# Fitting a minibinder to the ribosomal silencing factor RsfS

This site on RsfS from Pseudomonadota mixes leucines and aromatic rings with acidic side chains and exposed backbone. A binder has to cover the greasy parts without stranding the polar groups between them.

Target sequence: MTSEQLKDFVVKLLDEKKATNIHVIDVRGKSALTDFMVIASGTSSRQVSSLAEILQTSLHKEKIRALSLEGRSEGEWVLMDLNDVIVHLFKPEIRDHYNLETLWAEGEKSISAQRGLPSTLTP

Starting minibinder, 92 residues: GEKETFIVRATADGDRITLEVLDEDGKSLVKRESPLPDDVKKSKENVVLKLFELYDKDGDLFLVLARFRKDPVKGTWSMTAELLSYRPAPPQ

The predicted pose of the binder on its target:
Amino acid sequence: MTSEQLKDFVVKLLDEKKATNIHVIDVRGKSALTDFMVIASGTSSRQVSSLAEILQTSLHKEKIRALSLEGRSEGEWVLMDLNDVIVHLFKPEIRDHYNLETLWAEGEKSISAQRGLPSTLTP
Amino acid sequence: GEKETFIVRATADGDRITLEVLDEDGKSLVKRESPLPDDVKKSKENVVLKLFELYDKDGDLFLVLARFRKDPVKGTWSMTAELLSYRPAPPQ
Repeated sequence: MTSEQLKDFVVKLLDEKKATNIHVIDVRGKSALTDFMVIASGTSSRQVSSLAEILQTSLHKEKIRALSLEGRSEGEWVLMDLNDVIVHLFKPEIRDHYNLETLWAEGEKSISAQRGLPSTLTP
Repeated sequence: GEKETFIVRATADGDRITLEVLDEDGKSLVKRESPLPDDVKKSKENVVLKLFELYDKDGDLFLVLARFRKDPVKGTWSMTAELLSYRPAPPQ
């Protein structure tokens, strides 16, 4: 799958499974971590956790394993790292608090990962 | 909102990490030095995402997303990070 195809697959599945306020942010050329951020809400911690499990299961059928899945047991903010796509699943109040869309709005970019200098942790 | 540019400097050395947010002129706004988080060190996975909340002296929040990746041969961790969100402190 291309990064665009992966993003589209995730969005379609979240919509089918009744996630709300699904928003895609194209960060190609702007982010050091990923190509797309997919942001969506569930109405409860249980729905947020369930959406994460559904995504993981459906992606596994497509031979795609998430590099990382954080926060699923709490269901307040789930981060799923698919390399080319990072999925953010929120309870609504947590989403409003962090408001990721403000920083990444409409190609206005206030971040510069260009100056991040990765380093190897050595024993 | 407003057009603001920030630079994130992220380094890892041994089991210590440094995260620093600078303005576009290179002025340090907030800096955090700490050990590698325990849940990264103890993870059985080769990739871990972590969120870091950095508050500057004015109470402004800089939310940094970091991806930690484990070298499969050496077992050492490296880190790539960027600013995910910026939120000015609420008015008093």

All structures and binding effects here, however plausible, were computed and not measured.

## The central strands

The first candidate changed glutamate 53 to aspartate and leucine 65 to alanine, after which the predicted affinity was far lower. On binder strand 4, Asp53 kept the hydrogen bond to target Tyr98. On strand 5, however, Ala65 hardly reached target Leu33, which leucine had covered, and binder Leu84 lost contact with target Trp77 and His88. Poorer hydrophobic packing seemed the likelier cause.

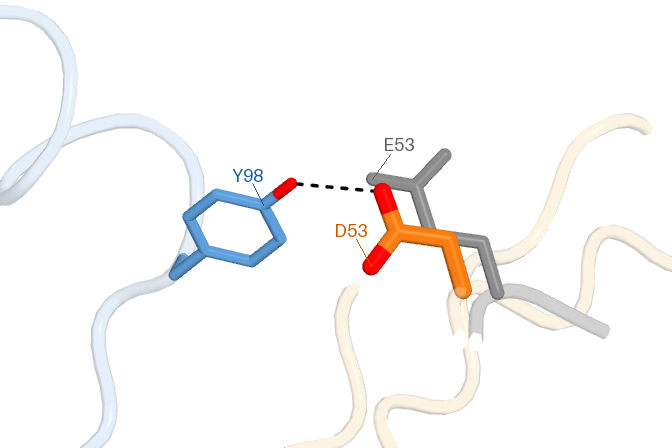
Glutamate 53 to aspartate beside target Tyr98, with the old side chain gray, the new one orange and the target blue. Dashes in these pictures mark polar contacts in a single prediction; some don't hold up in repeat predictions, and the text doesn't count them.

The variant with leucine 49 to threonine and glutamate 82 to aspartate was expected to bind about as well as the parent sequence, which was retained. Thr49, on strand 4, traded packing against target Leu79 and Asp81 and a backbone bond to Ser68 for a hydrogen bond to Asp81. Asp82, on strand 6, no longer reached target Trp104 but still bonded to Ser31 and the Ala32 backbone, suggesting that either acid could serve that loop.

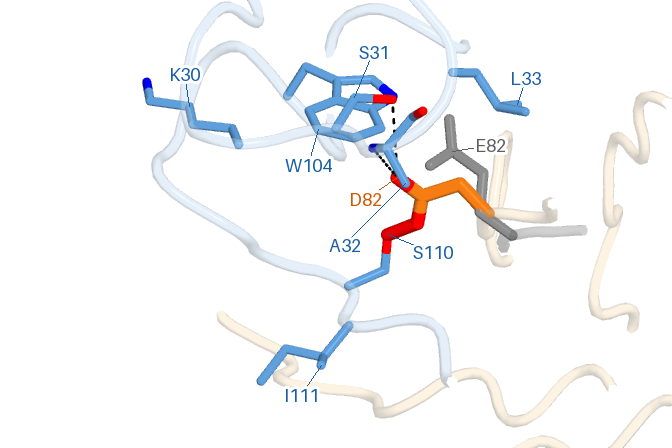
Glutamate 82 to aspartate, with target Ser31, Ala32, Leu33 and Trp104.

Next came alanine 12 to methionine with leucine 51 to valine: probably tighter, by prediction, and adopted as the parent sequence. Position 12, on strand 1, only grazed the target's tail either way. Val51, on strand 4, kept target Trp77 but let go of Leu79. Elsewhere, binder Val8 gained a backbone bond to target Gln114, and binder Ser85 settled against target Leu100, so the benefit may have been indirect.

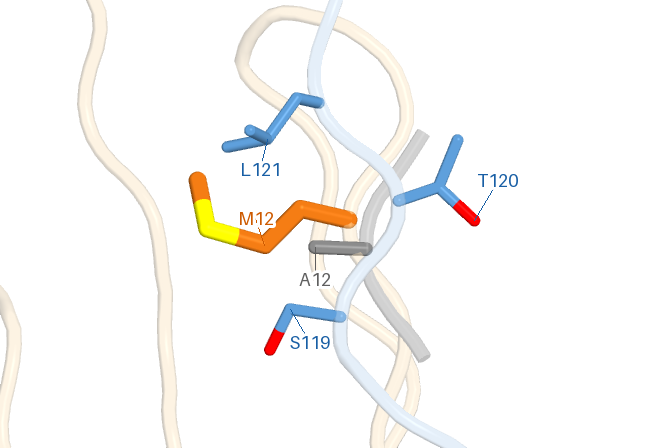
Alanine 12 to methionine near target Ser119, Thr120 and Leu121.

## Strand 6 and the outlying positions

After glutamate 45 to aspartate and glutamate 82 to lysine, the modelled affinity fell sharply. Binder loop position 45 made only glancing contact in either form. Lys82 still lay against the target's Ser31 loop but lost the hydrogen bonds to Ser31 and Ala32. Unlike a carboxylate, lysine's ammonium group cannot accept such bonds, which plausibly explained the drop.

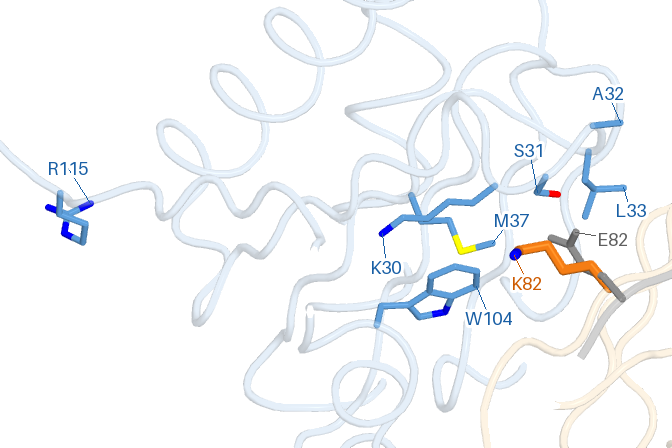
Glutamate 82 to lysine, with target Ser31, Ala32, Leu33 and Trp104.

A candidate combining glutamate 2 to arginine, valine 8 to leucine and leucine 84 to valine was predicted to bind less tightly than the parent sequence. Arg2 had no lasting contact, and Leu8 lacked the backbone bond to target Gln114. On strand 6, Leu84 had filled a pocket of target Met37, Trp77, His88 and Leu100 while its backbone bonded to Trp104. The shorter valine merely brushed that pocket, probably leaving it underfilled.

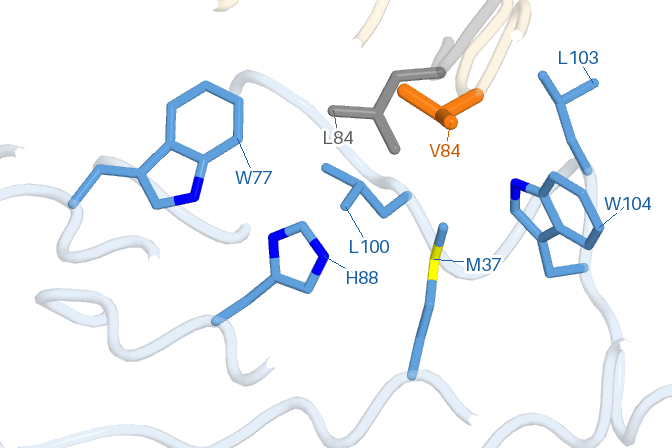
Leucine 84 to valine among target Met37, Trp77, His88, Leu100, Leu103 and Trp104.

Glutamate 45 to aspartate returned with leucine 49 to phenylalanine and glutamate 82 to arginine: probably far looser, according to the prediction. No reliable complex emerged, so the new contacts were unknown. Phenylalanine might have crowded target Leu79, Asp81 and Ile86, where leucine had fitted, and arginine removed the acceptor at 82. Both candidates with a base there also carried Asp45, leaving those effects entangled.

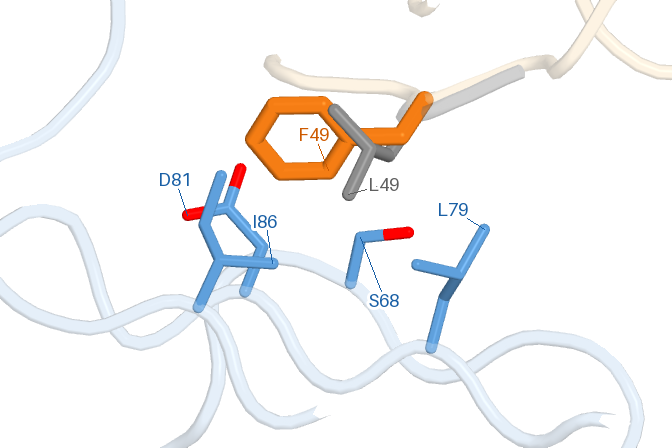
Leucine 49 to phenylalanine, overlaid on the earlier pose, with target Ser68, Leu79, Asp81 and Ile86.

With glutamate 2 to glycine, lysine 3 to asparagine and methionine 12 to serine, the computed affinity was lower. Positions 2 and 12 only skimmed the target before and after, and position 3 had no stable partner. The contacts did not explain the loss.

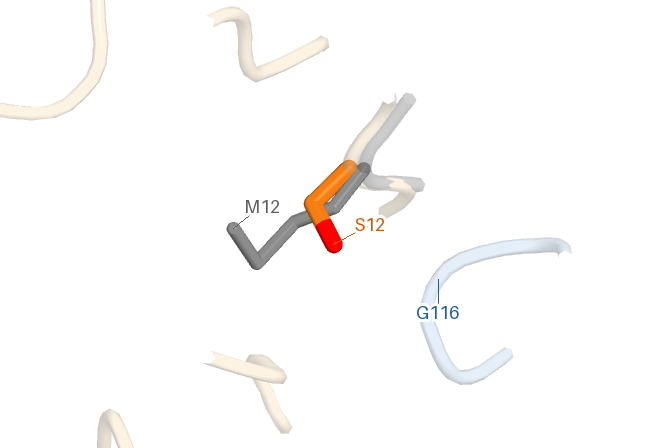
Methionine 12 to serine near target Gly116, with the old binder overlaid on the new pose.

The lysine 3 to tyrosine, arginine 87 to isoleucine variant was expected to bind more tightly and became the parent sequence. Tyr3, near the binder's N-terminus, found no regular partner. On strand 6, Arg87 had bonded to the backbone of target Asp96 and His97, whereas Ile87 packed against Tyr98. Covering that ring may have been worth more than exposed hydrogen bonds that compete with water, though the substitution was not tested alone.

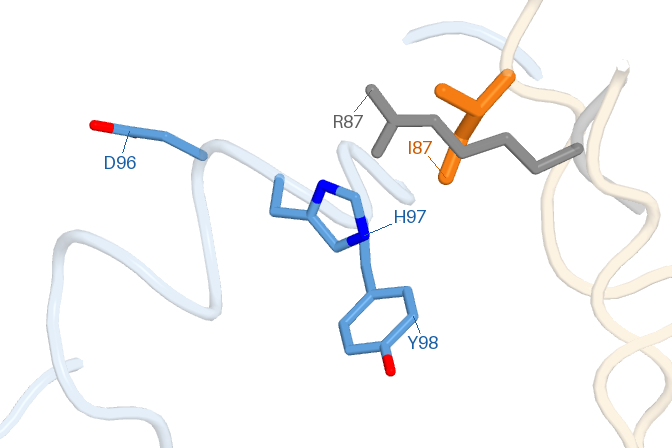
Arginine 87 to isoleucine beside target Asp96, His97 and Tyr98.

## The aromatic patch and the serine loop

For leucine 19 to alanine, valine 40 to phenylalanine and leucine 63 to glutamine, the forecast was much looser binding. Positions 19 (strand 2) and 40 (the helix) stayed off the interface, though they could have affected the binder's fold. Gln63, on strand 5, still touched target Trp77 and Tyr98, but put a polar amide where leucine had suited the rings. The pose shifted, and binder Ser85 lost its bond to the Tyr98 backbone.

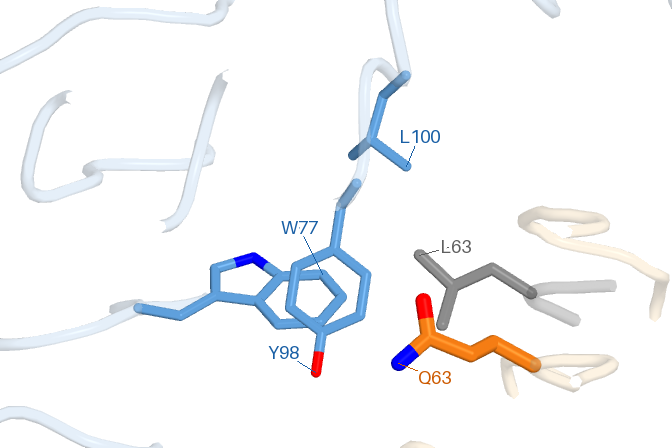
Leucine 63 to glutamine with target Trp77, Tyr98 and Leu100.

After glutamate 2 to proline and lysine 41 to arginine, the predicted affinity was about the same, and the parent sequence stayed. Neither the terminal loop position nor the helix position held the target, before or after. The pose moved and binder Arg69 gained a hydrogen bond to target Asn83, without evident benefit.

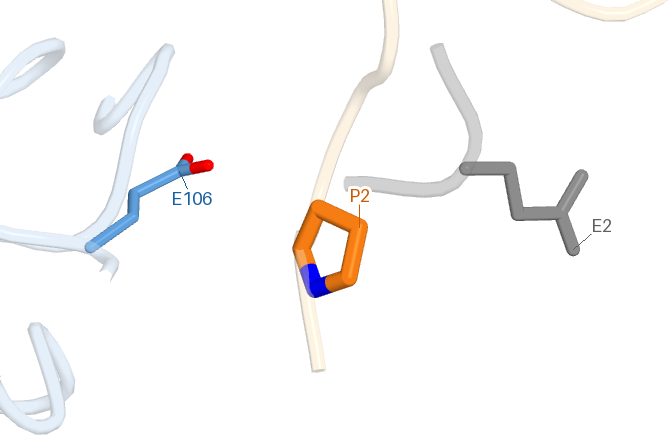
Glutamate 2 to proline and target Glu106, with the old binder overlaid on the new pose.

Pairing glutamate 2 to proline with arginine 9 to lysine and glutamate 82 to aspartate gave a variant expected to bind more tightly, and all were carried forward. Pro2 and Lys9 (strand 1) had no persistent contacts. Asp82 gave up target Trp104 but kept the bonds to Ser31 and Ala32. In the shifted pose, binder Leu49 left target Leu79 and Ile86 and made a backbone bond to Glu70, while binder Arg69 bonded to target Asn83. Pro2 and Asp82 had each appeared in neutral candidates, so the gain could not be assigned to one substitution.

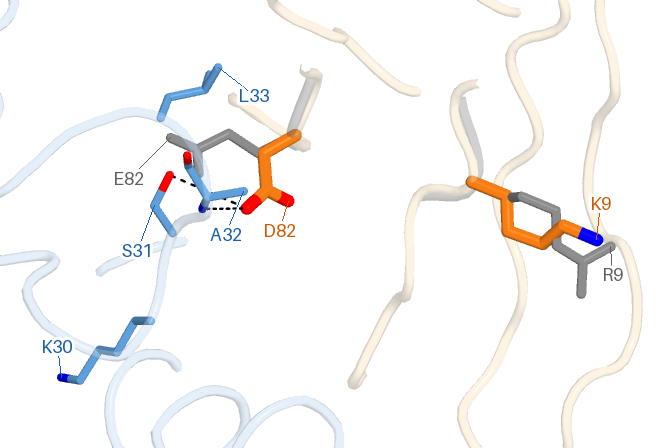
Glutamate 82 to aspartate and arginine 9 to lysine, with target Lys30 through Leu33 and the old binder overlaid on the new pose.

## Around target Leu33 and Asp81

Glutamate 45 to arginine with arginine 67 to tyrosine came out as probably far looser than the parent sequence. No dependable pose was found. Position 45 had been idle, but Arg67, on strand 5, had formed a salt bridge with target Asp81 while packing on Leu33 and bonding to its backbone. Neutral tyrosine could not replace that charge pair, a likely reason for the loss.

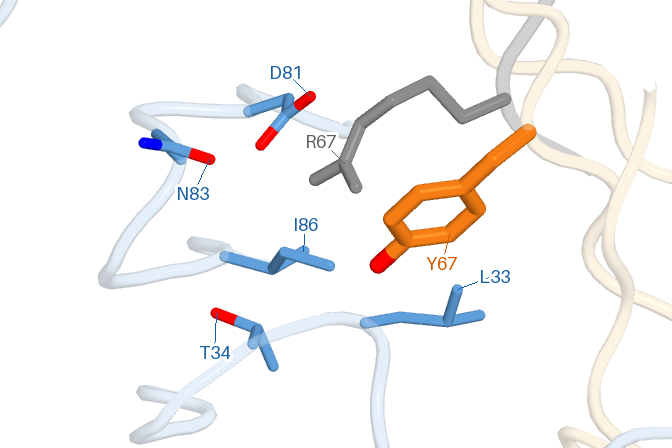
Arginine 67 to tyrosine with target Leu33, Thr34, Asp81, Asn83 and Ile86.

After valine 47 to methionine, arginine 67 to valine and leucine 83 to tryptophan, the predicted affinity was far lower, again without a trustworthy pose. Binder Val47 (strand 4) had rested on target Leu67, and binder Leu83 (strand 6) on target Leu103. Larger residues may have crowded those spots, but losing Arg67 was the feature shared with the previous candidate.

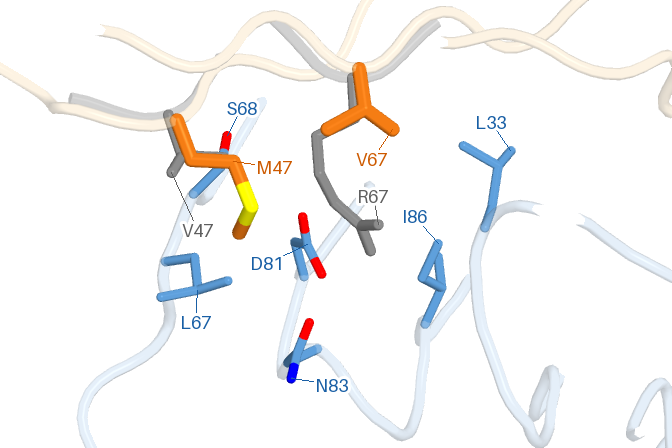
Arginine 67 to valine and valine 47 to methionine, overlaid on the earlier pose, with target Leu33, Leu67 and Asp81.

The leucine 65 to tyrosine, leucine 84 to valine variant was expected to bind much less tightly. Tyr65 kept target Leu33 and reached Ile86, but Val84 held only Leu100 and the Trp104 backbone bond, abandoning Met37, Trp77 and His88. The pose shift also brought binder Asp39 near the like-charged target Glu70. An underfilled pocket was again a reasonable suspect.

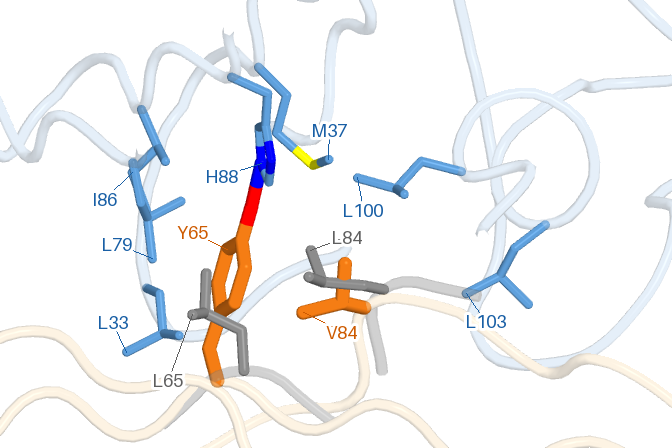
Leucine 84 to valine and leucine 65 to tyrosine, with target Leu33, Met37, Ile86, His88 and Leu100.

Glutamate 53 to arginine with threonine 80 to methionine was probably looser, as modelled. Arg53 still bonded to target Tyr98, and Met80, on strand 6, covered target Ala32 and Leu33 as threonine had. However, the binder moved, losing its bonds to target Glu70, Asn83 and Ala32. The longer side chains may have displaced it.

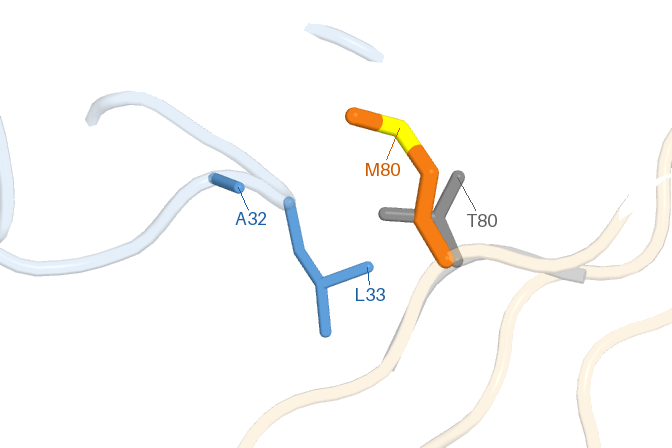
Threonine 80 to methionine beside target Ala32 and Leu33.

After glutamate 53 to glutamine and leucine 65 to methionine, the computed affinity was lower. Gln53 preserved the bond to target Tyr98, and Met65 extended beyond target Leu33 to Ile86 and His88. Binder Leu49 regained target Leu79 and Ile86 but lost its backbone bond to Glu70. The added packing apparently did not make up for the altered pose or the missing charge.

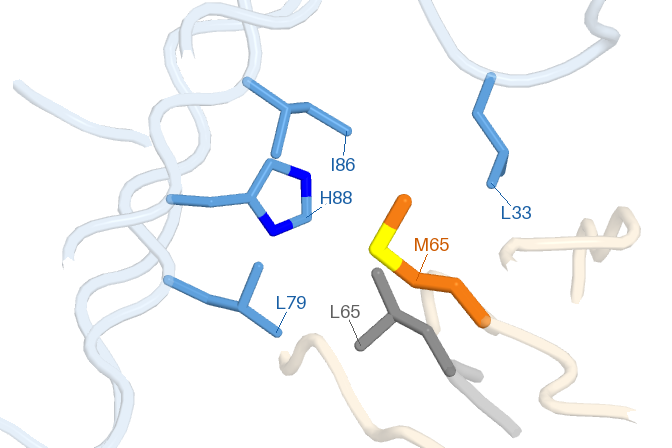
Leucine 65 to methionine with target Leu33, Leu79, Ile86 and His88.

## What the site asks of a binder

The best design, predicted to bind far more tightly than the start and with a confidently modelled interface, carried Pro2, Tyr3, Lys9, Met12, Val51, Asp82 and Ile87.

Final sequence: GPYETFIVKATMDGDRITLEVLDEDGKSLVKRESPLPDDVKKSKENVVLKVFELYDKDGDLFLVLARFRKDPVKGTWSMTADLLSYIPAPPQ

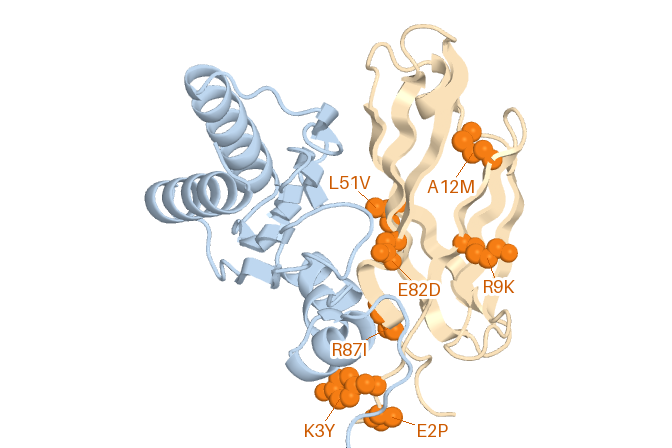
The final complex, with the target pale blue, the binder pale orange and side chains that differ from the start as orange spheres.

The predictions favored aliphatic binder residues on the target's hydrophobic surfaces: Leu84 in the pocket by Met37 and His88, Leu65 on Leu33, and Val51, Leu63 and Ile87 against Trp77 and Tyr98. Among the binder's polar residues, they favored Arg67 opposite target Asp81, an acid at 82 facing target Ser31 and Ala32, and Glu53 bonded to target Tyr98.

Since substitutions always came in groups, the warnings were inferences. The predictions argued against shortening binder Leu84, resizing Leu65, making position 63 polar, removing Arg67 or putting a base at 82. Extra bulk at binder positions 47, 49, 80 and 83 also appeared only in candidates predicted to bind less well.